A binder at this site on a drug:proton antiporter from Alphaproteobacteria has to cover a largely polar surface. Glutamates, glutamines and an arginine lie among glycine-containing loops and scattered nonpolar side chains, and any polar group that loses its water needs a new partner.

The target sequence, possibly a single domain of the protein: MSLSISVTEDLETCFALRHQVFVEEQGVPVEEEQDALDGSATHLLALQDGVPVGTARIVFNGNTAKIGRVCVLSSTRGTGLGAKLIEAAVDAARARPGVTKAKLGAQIHALGFYEKLGFTAFGPVYDDAGIDHRDMVRDFT

The starting nanobody, which is the first parent: QLQLVESGGGLVQAGGSMRLSCAASRSIADMLVGWHRQAPGKQRELVAKIYGRRITYADSVKGRFTISRDNTKNTVYLQMNSLKVEDTAVYYCAAHDFVEDADYWGQGTQVTVSS

The predicted pose of the binder on its target:
């Protein structure tokens, strides 16, 4: 069994995974799932034995990497793949000159998961589609 | 641990209505919660699901079924109107916790629609 996570130019595969998880499973409207940032963002793809199983997106703005669109197929859940994807995204962000921090938006009940990955919550609680969230940051110092 | 208990099933005439309830042993407000059904000899299929404010219905039930929730009671409902004989199945409540990557299922409640 081999797992690889890497930056990819294969956007079609990344979008197919996002469609399966966000649109089909979670009910995100199809017209909202992709946005104008996808074309210039950095995309990661996780392959298990050569089969696409997960993806994440990094959008860079100044010294900040915004990690989002993180999803794994239901068949790979409970294996730690989500955490590995986020760590790979952080590693890619750290490698970019001038980037000093990573940010993401987290559901309130997931704060503990991201804290174990070195993120710290900040700012107010906000609603996103009926689920409470807070922003989180990991500073590279 | 999360326990899910379905109730409200039974026998109903075609064209009738019925409401199913799925009571959870703790909060499911941040989970993907859905109703699935399985008719004899058929595969289990999604009927409706709710995640935050996002709601999805199977094509076969759109306009007839409504999923809703009451987070103060940890309960998700399925209002079934204009019932057809083809709606006869065991109906299951399911919840998925994306943070813990865990699935939970109830034991099911029988819905029988007579002609």
């Amino acid at each position: 069994m081999s797992l690889s996570i890497s930056v990819t130019e294969d956007l079609e595969t990344c979008f197919a995974l996002r469609h399966q998880v966000f649109v089909e499973e979670q009910g995100v409207p199809v017209e909202e799932e992709q946005d104008a940032l996808d074309g210039s963002a950095t995309h990661l793809l996780a392959l298990q034995d050569g089969v696409p199983v997960g993806t994440a997106r990094i959008v860079f703005n100044g010294n900040t990497a915004k990690i989002g669109r993180v999803c794994v197929l239901s068949s790979t859940r409970g294996t730690g793949l989500g955490a590995k994807l986020i760590e790979a995204a952080v590693d890619a962000a750290r490698a970019r000159p001038g980037v000093t921090k990573a940010k993401l938006g987290a559901q309130i009940h997931a704060l503990g998961f991201y804290e174990k990955l070195g993120f710290t919550a900040f700012g107010p609680v906000y609603d996103d589609a009926g689920i409470d969230h807070r922003d989180m940051v990991r500073d590279f110092t | 641990q999360l326990q899910l208990v379905e109730s409200g099933g039974g026998l109903v005439q075609a064209g009738g209505s019925m409401r199913l309830s799925c009571a959870a042993s703790r909060s499911i407000a941040d989970m993907l919660v859905g109703w699935h059904r399985q008719a004899p000899g058929k595969q289990r299929e999604l009927v409706a699901k709710i995640y935050g404010r996002r709601i999805t219905y199977a094509d076969s039930v759109k306009g007839r079924f409504t999923i809703s929730r009451d987070n103060t009671k940890n309960t998700v409902y399925l209002q079934m109107n204009s019932l057809k004989v083809e709606d006869t199945a065991v109906y299951y409540c399911a919840a998925h916790d994306f943070v813990e990557d865990a699935d939970y299922w109830g034991q099911g409640t029988q819905v029988t629609v007579s002609s």

Numbering is sequential along each chain and follows no antibody scheme. All structures are predicted, and each outcome comes from comparing computed interfaces, with nothing measured.

The first step, Y51F, is disfavored by the calculation. In the parent, Y51 of CDR2 rests against target Q26 and I131 and hydrogen-bonds to target Q107. Phenylalanine keeps the ring, yet the variant has no reliable pose, which suggests that the hydroxyl matters.

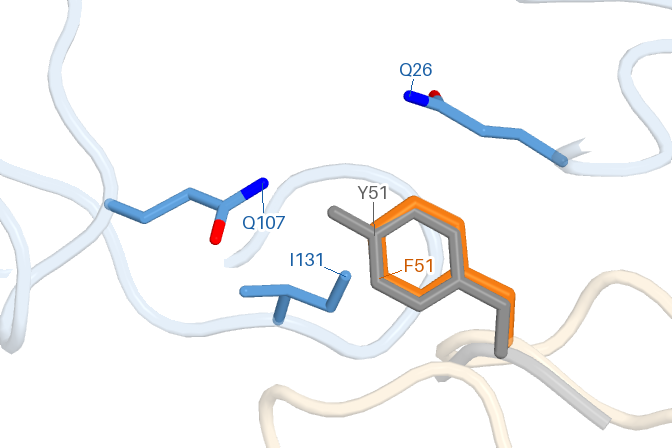
Y51F, with the old side chain in gray, the new one in orange, and target Q26, Q107 and I131 in blue. Only one of the repeated predictions is pictured each time, with dashes for its possible hydrogen bonds; a bond that most other predictions lack is treated as absent in the text.

G52E, at the next CDR2 position, is also disfavored. The glycine only grazes target A129, G130 and I131. The variant cannot be placed with confidence, perhaps because glutamate crowds this loop and brings negative charge near its aspartates.

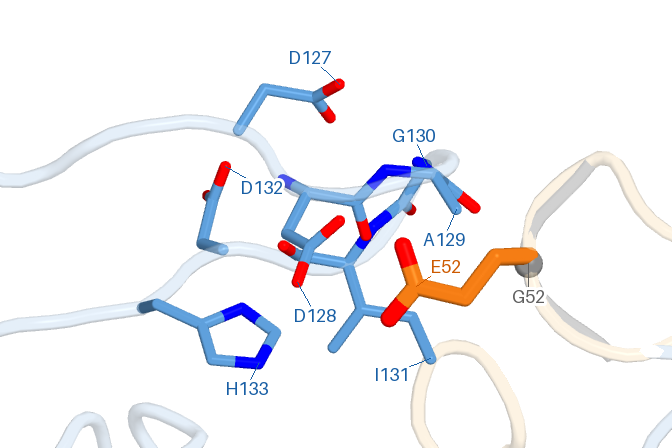
G52E laid onto the parent's pose, beside target D127 through H133.

With Y51R, the calculation prefers the parent. Arginine can donate hydrogen bonds, but its flexible, charged chain probably cannot reproduce the ring's fit against target Q26 and I131. No dependable pose emerges.

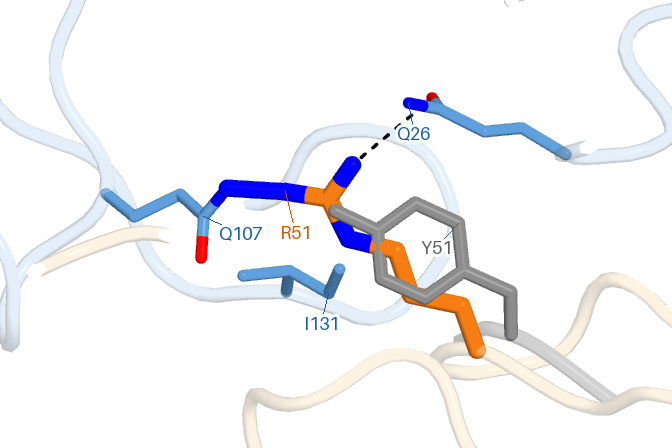
Y51R with target Q26, Q107 and I131.

Y51M is disfavored as well, and its placement is uncertain. Methionine offers nonpolar surface for target I131 but has no hydroxyl for target Q107.

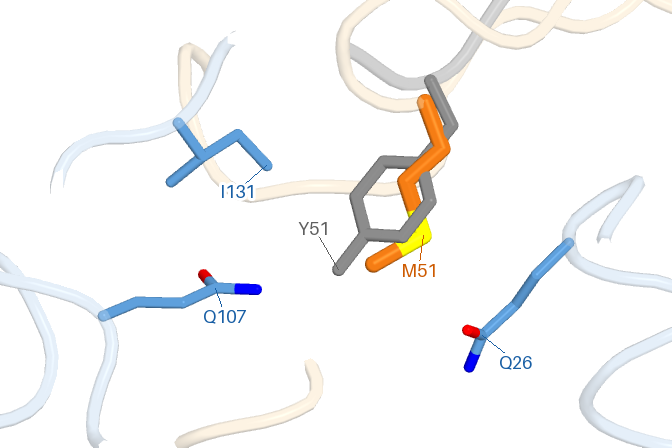
Y51M beside target Q26, Q107 and I131.

R53S, in CDR2, leaves the calculation about level, and the parent is kept. Serine gives up the salt bridge to target D127 and the packing on target A129 and G130. It keeps the backbone-to-backbone hydrogen bond with A129 and adds a side-chain bond to that backbone, so the salt bridge appears replaceable.

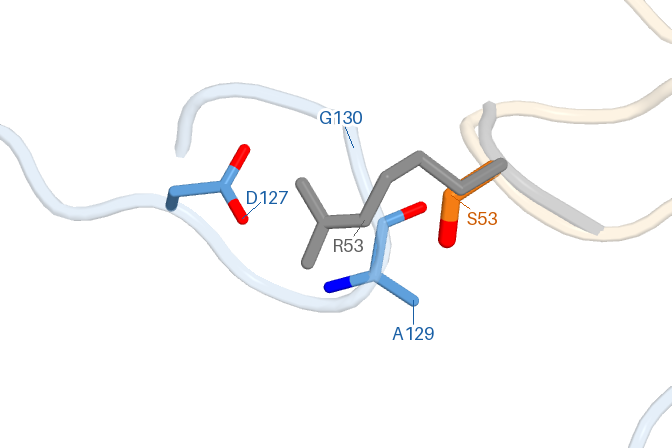
R53S with target D127, A129 and G130.

The CDR3 substitution H96D is disfavored. Although the histidine only brushes target E25 and R77, aspartate leaves the complex without a trustworthy pose. Repulsion from E25 is possible, but such faint contacts do not settle the cause.

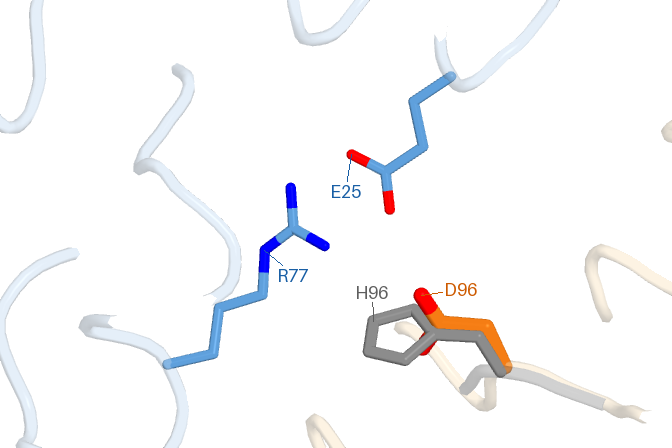
H96D laid onto the parent's pose, near target E25 and R77.

For L32H, in CDR1, the comparison goes against the variant. Leucine lies against target E25, and the more polar, rigid imidazole may fit that space poorly. The prediction is too uncertain to show new contacts.

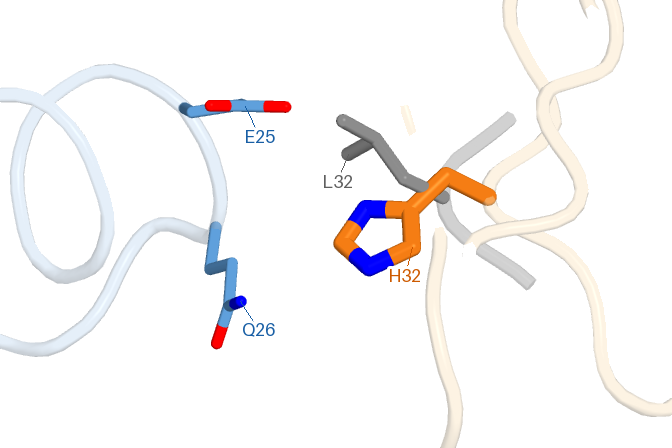
L32H with target E25 and Q26.

K49Q is disfavored by the calculation. This CDR2 lysine leans on target E25 and hydrogen-bonds to the backbone of target E24 and E25, near a helix end where carbonyls tend to welcome positive charge. Glutamine is shorter and neutral, which may be why no clear pose results.

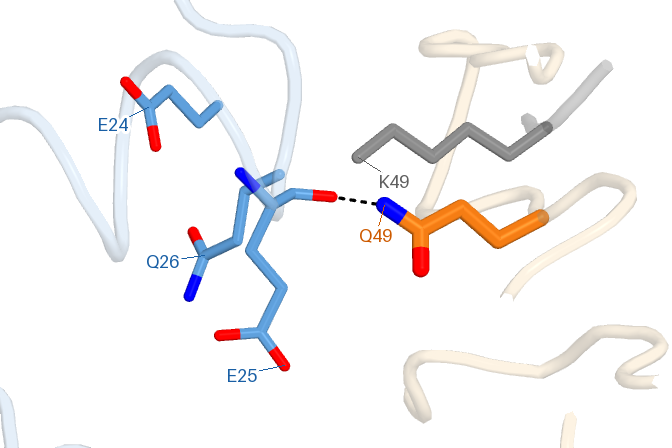
K49Q beside target E24, E25 and Q26.

R54L, also in CDR2, ranks below the parent. Arginine lies along target G27 and V28, whereas the leucine variant finds no convincing placement. Nonpolar bulk alone seems insufficient on this loop.

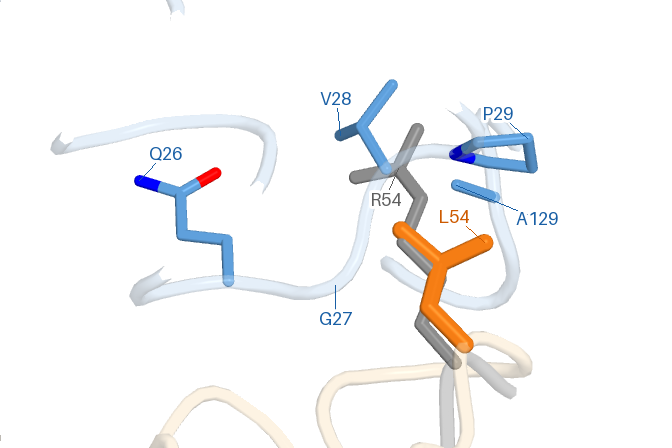
R54L with target Q26 through P29, and A129.

The step to F98Q in CDR3 is disfavored. The phenyl ring covers target E25, Q26 and R77. Glutamine might seem suited to these polar neighbors, but the pose becomes unreliable, suggesting that they need a broad face to pack against.

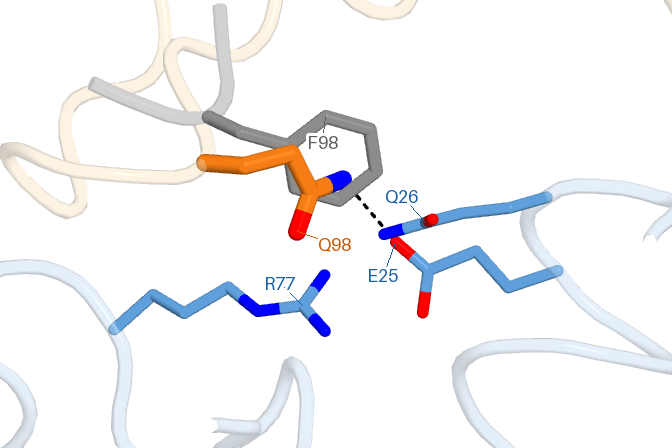
F98Q with target E25, Q26 and R77.

Y51Q is likewise disfavored and gives no secure pose. An amide could in principle bond to target Q107, but it lacks tyrosine's reach and flat surface. Taken together, the variants at binder position 51 imply that both ring and hydroxyl are needed.

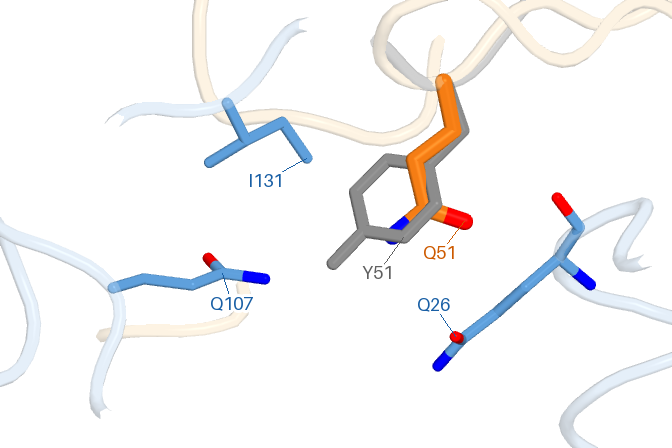
Y51Q laid onto the parent's pose, with target Q26, Q107 and I131.

K49A also loses to the parent in the calculation. Alanine removes the amine that bonds to the backbone of target E24 and E25, and the binder's position becomes doubtful. As with glutamine, the likely cost is lost reach and charge.

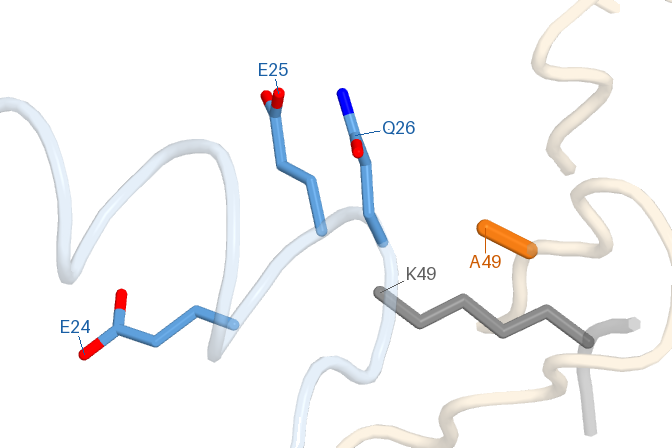
K49A near target E24, E25 and Q26.

R53F is disfavored, with no well-defined complex. Phenylalanine cannot pair with target D127, but neither can the tolerated serine. More plausibly, the rigid ring disturbs the close backbone contact with target A129.

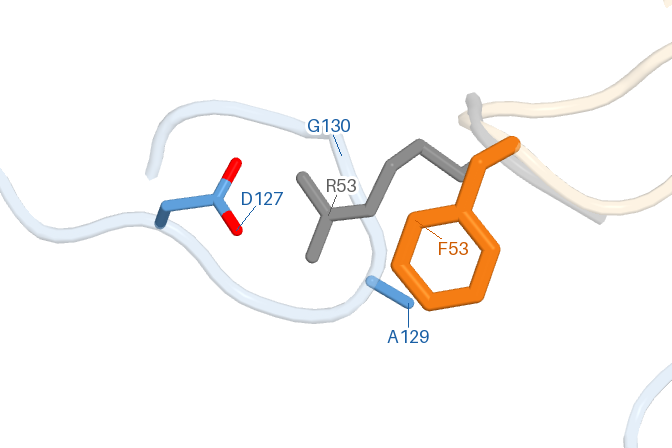
R53F beside target D127, A129 and G130.

D30Y, in CDR1, is strongly favored by the calculation and becomes the parent. Aspartate and tyrosine both pack against target H109, so no new partner explains the size of the gain. An aromatic ring may cover the imidazole better, and it may avoid the cost of partly burying a carboxylate.

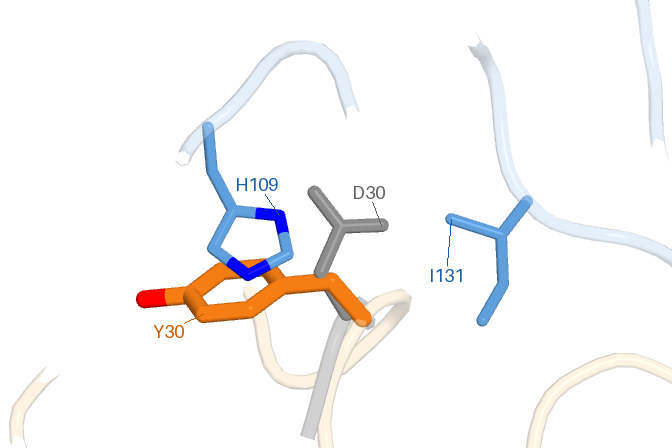
D30Y with target H109 and I131.

R54Y, added to D30Y, is favored and carried forward. In this parent, R54 touches target G27 and P29 and forms a salt bridge with target E32. Tyrosine spreads across target G27, V28, P29 and A129 while hydrogen-bonding to E32, a combination that leucine cannot offer. Binder R53 also shifts its salt bridge from target D127 to E32 and leaves target G130, so the gain may partly reflect that rearrangement.

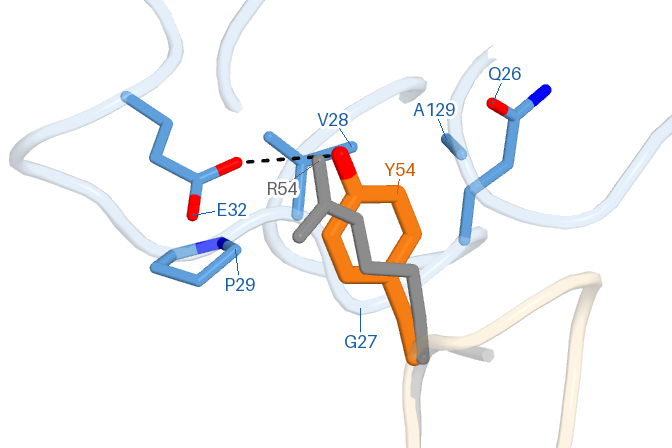
R54Y with target Q26 through P29, E32 and A129.

On the D30Y+R54Y parent, F98Y is favored by a large margin and is retained. The ring still packs against target E25, Q26 and R77, and the residue now hydrogen-bonds to E25 and Q26. The added hydroxyl probably satisfies polar groups that phenylalanine merely covers, while preserving the ring that glutamine lacks.

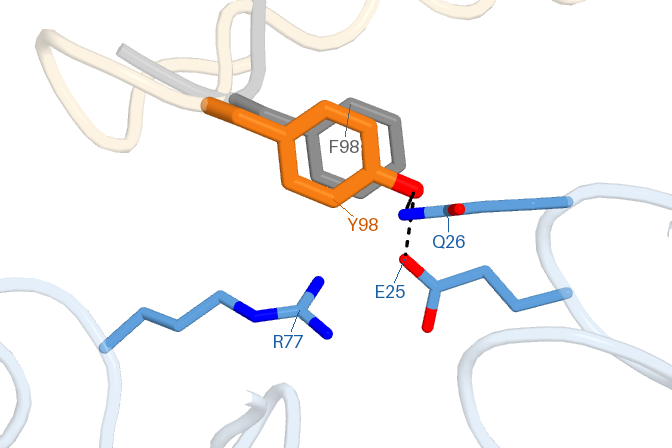
F98Y beside target E25, Q26 and R77.

Y54D, made on D30Y+R54Y+F98Y, is disfavored, so tyrosine stays. Aspartate touches only target G27, losing the packing on target V28, P29 and A129 and the hydrogen bond to target E32. It is probably too short to span the loop, and E32 may repel it.

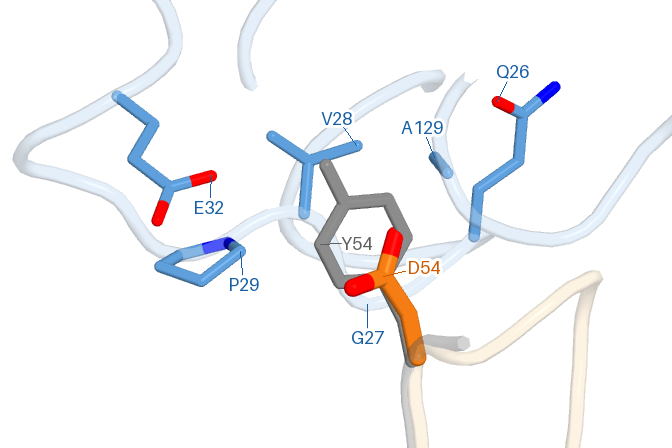
Y54D with target Q26 through P29, E32 and A129.

The best design of the series is D30Y+R54Y+F98Y, which the calculation strongly favors over the start and whose interface is predicted with confidence.

Its sequence: QLQLVESGGGLVQAGGSMRLSCAASRSIAYMLVGWHRQAPGKQRELVAKIYGRYITYADSVKGRFTISRDNTKNTVYLQMNSLKVEDTAVYYCAAHDYVEDADYWGQGTQVTVSS

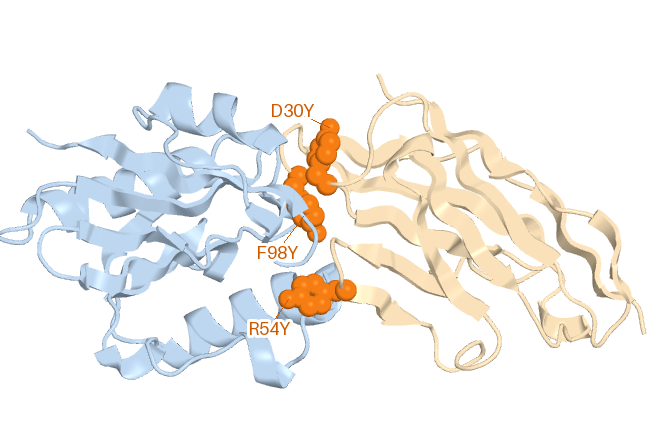
The whole final complex, with the target in pale blue, the binder in pale orange and the side chains that differ from the start as orange spheres.

For this target, the predictions favor aromatic packing joined to polar bonding. Tyrosine is the preferred residue among those tried at binder position 51 (against target Q26, Q107 and I131), at 54 (over the target's G27 to P29 loop and E32) and at 98 (against target E25, Q26 and R77). At position 30, tyrosine is much preferred to aspartate for packing on target H109.

The predictions also favor keeping the binder's long, cationic K49 for the backbone of target E24 and E25, along with nonpolar L32 and with H96, which hydrogen-bonds to target R77 in the final model. Binder V99 contacts target H109 and A110, and binder D101 contacts target R77 and G78, but neither is varied here. Position 53 accepts arginine or serine in the starting design, both preserving the backbone bond to target A129. The changes to avoid, as computed, are acidic side chains at binder positions 52, 54 and 96, phenylalanine at 53, leucine at 54, loss of the ring at 98, and loss of either ring or hydroxyl at 51.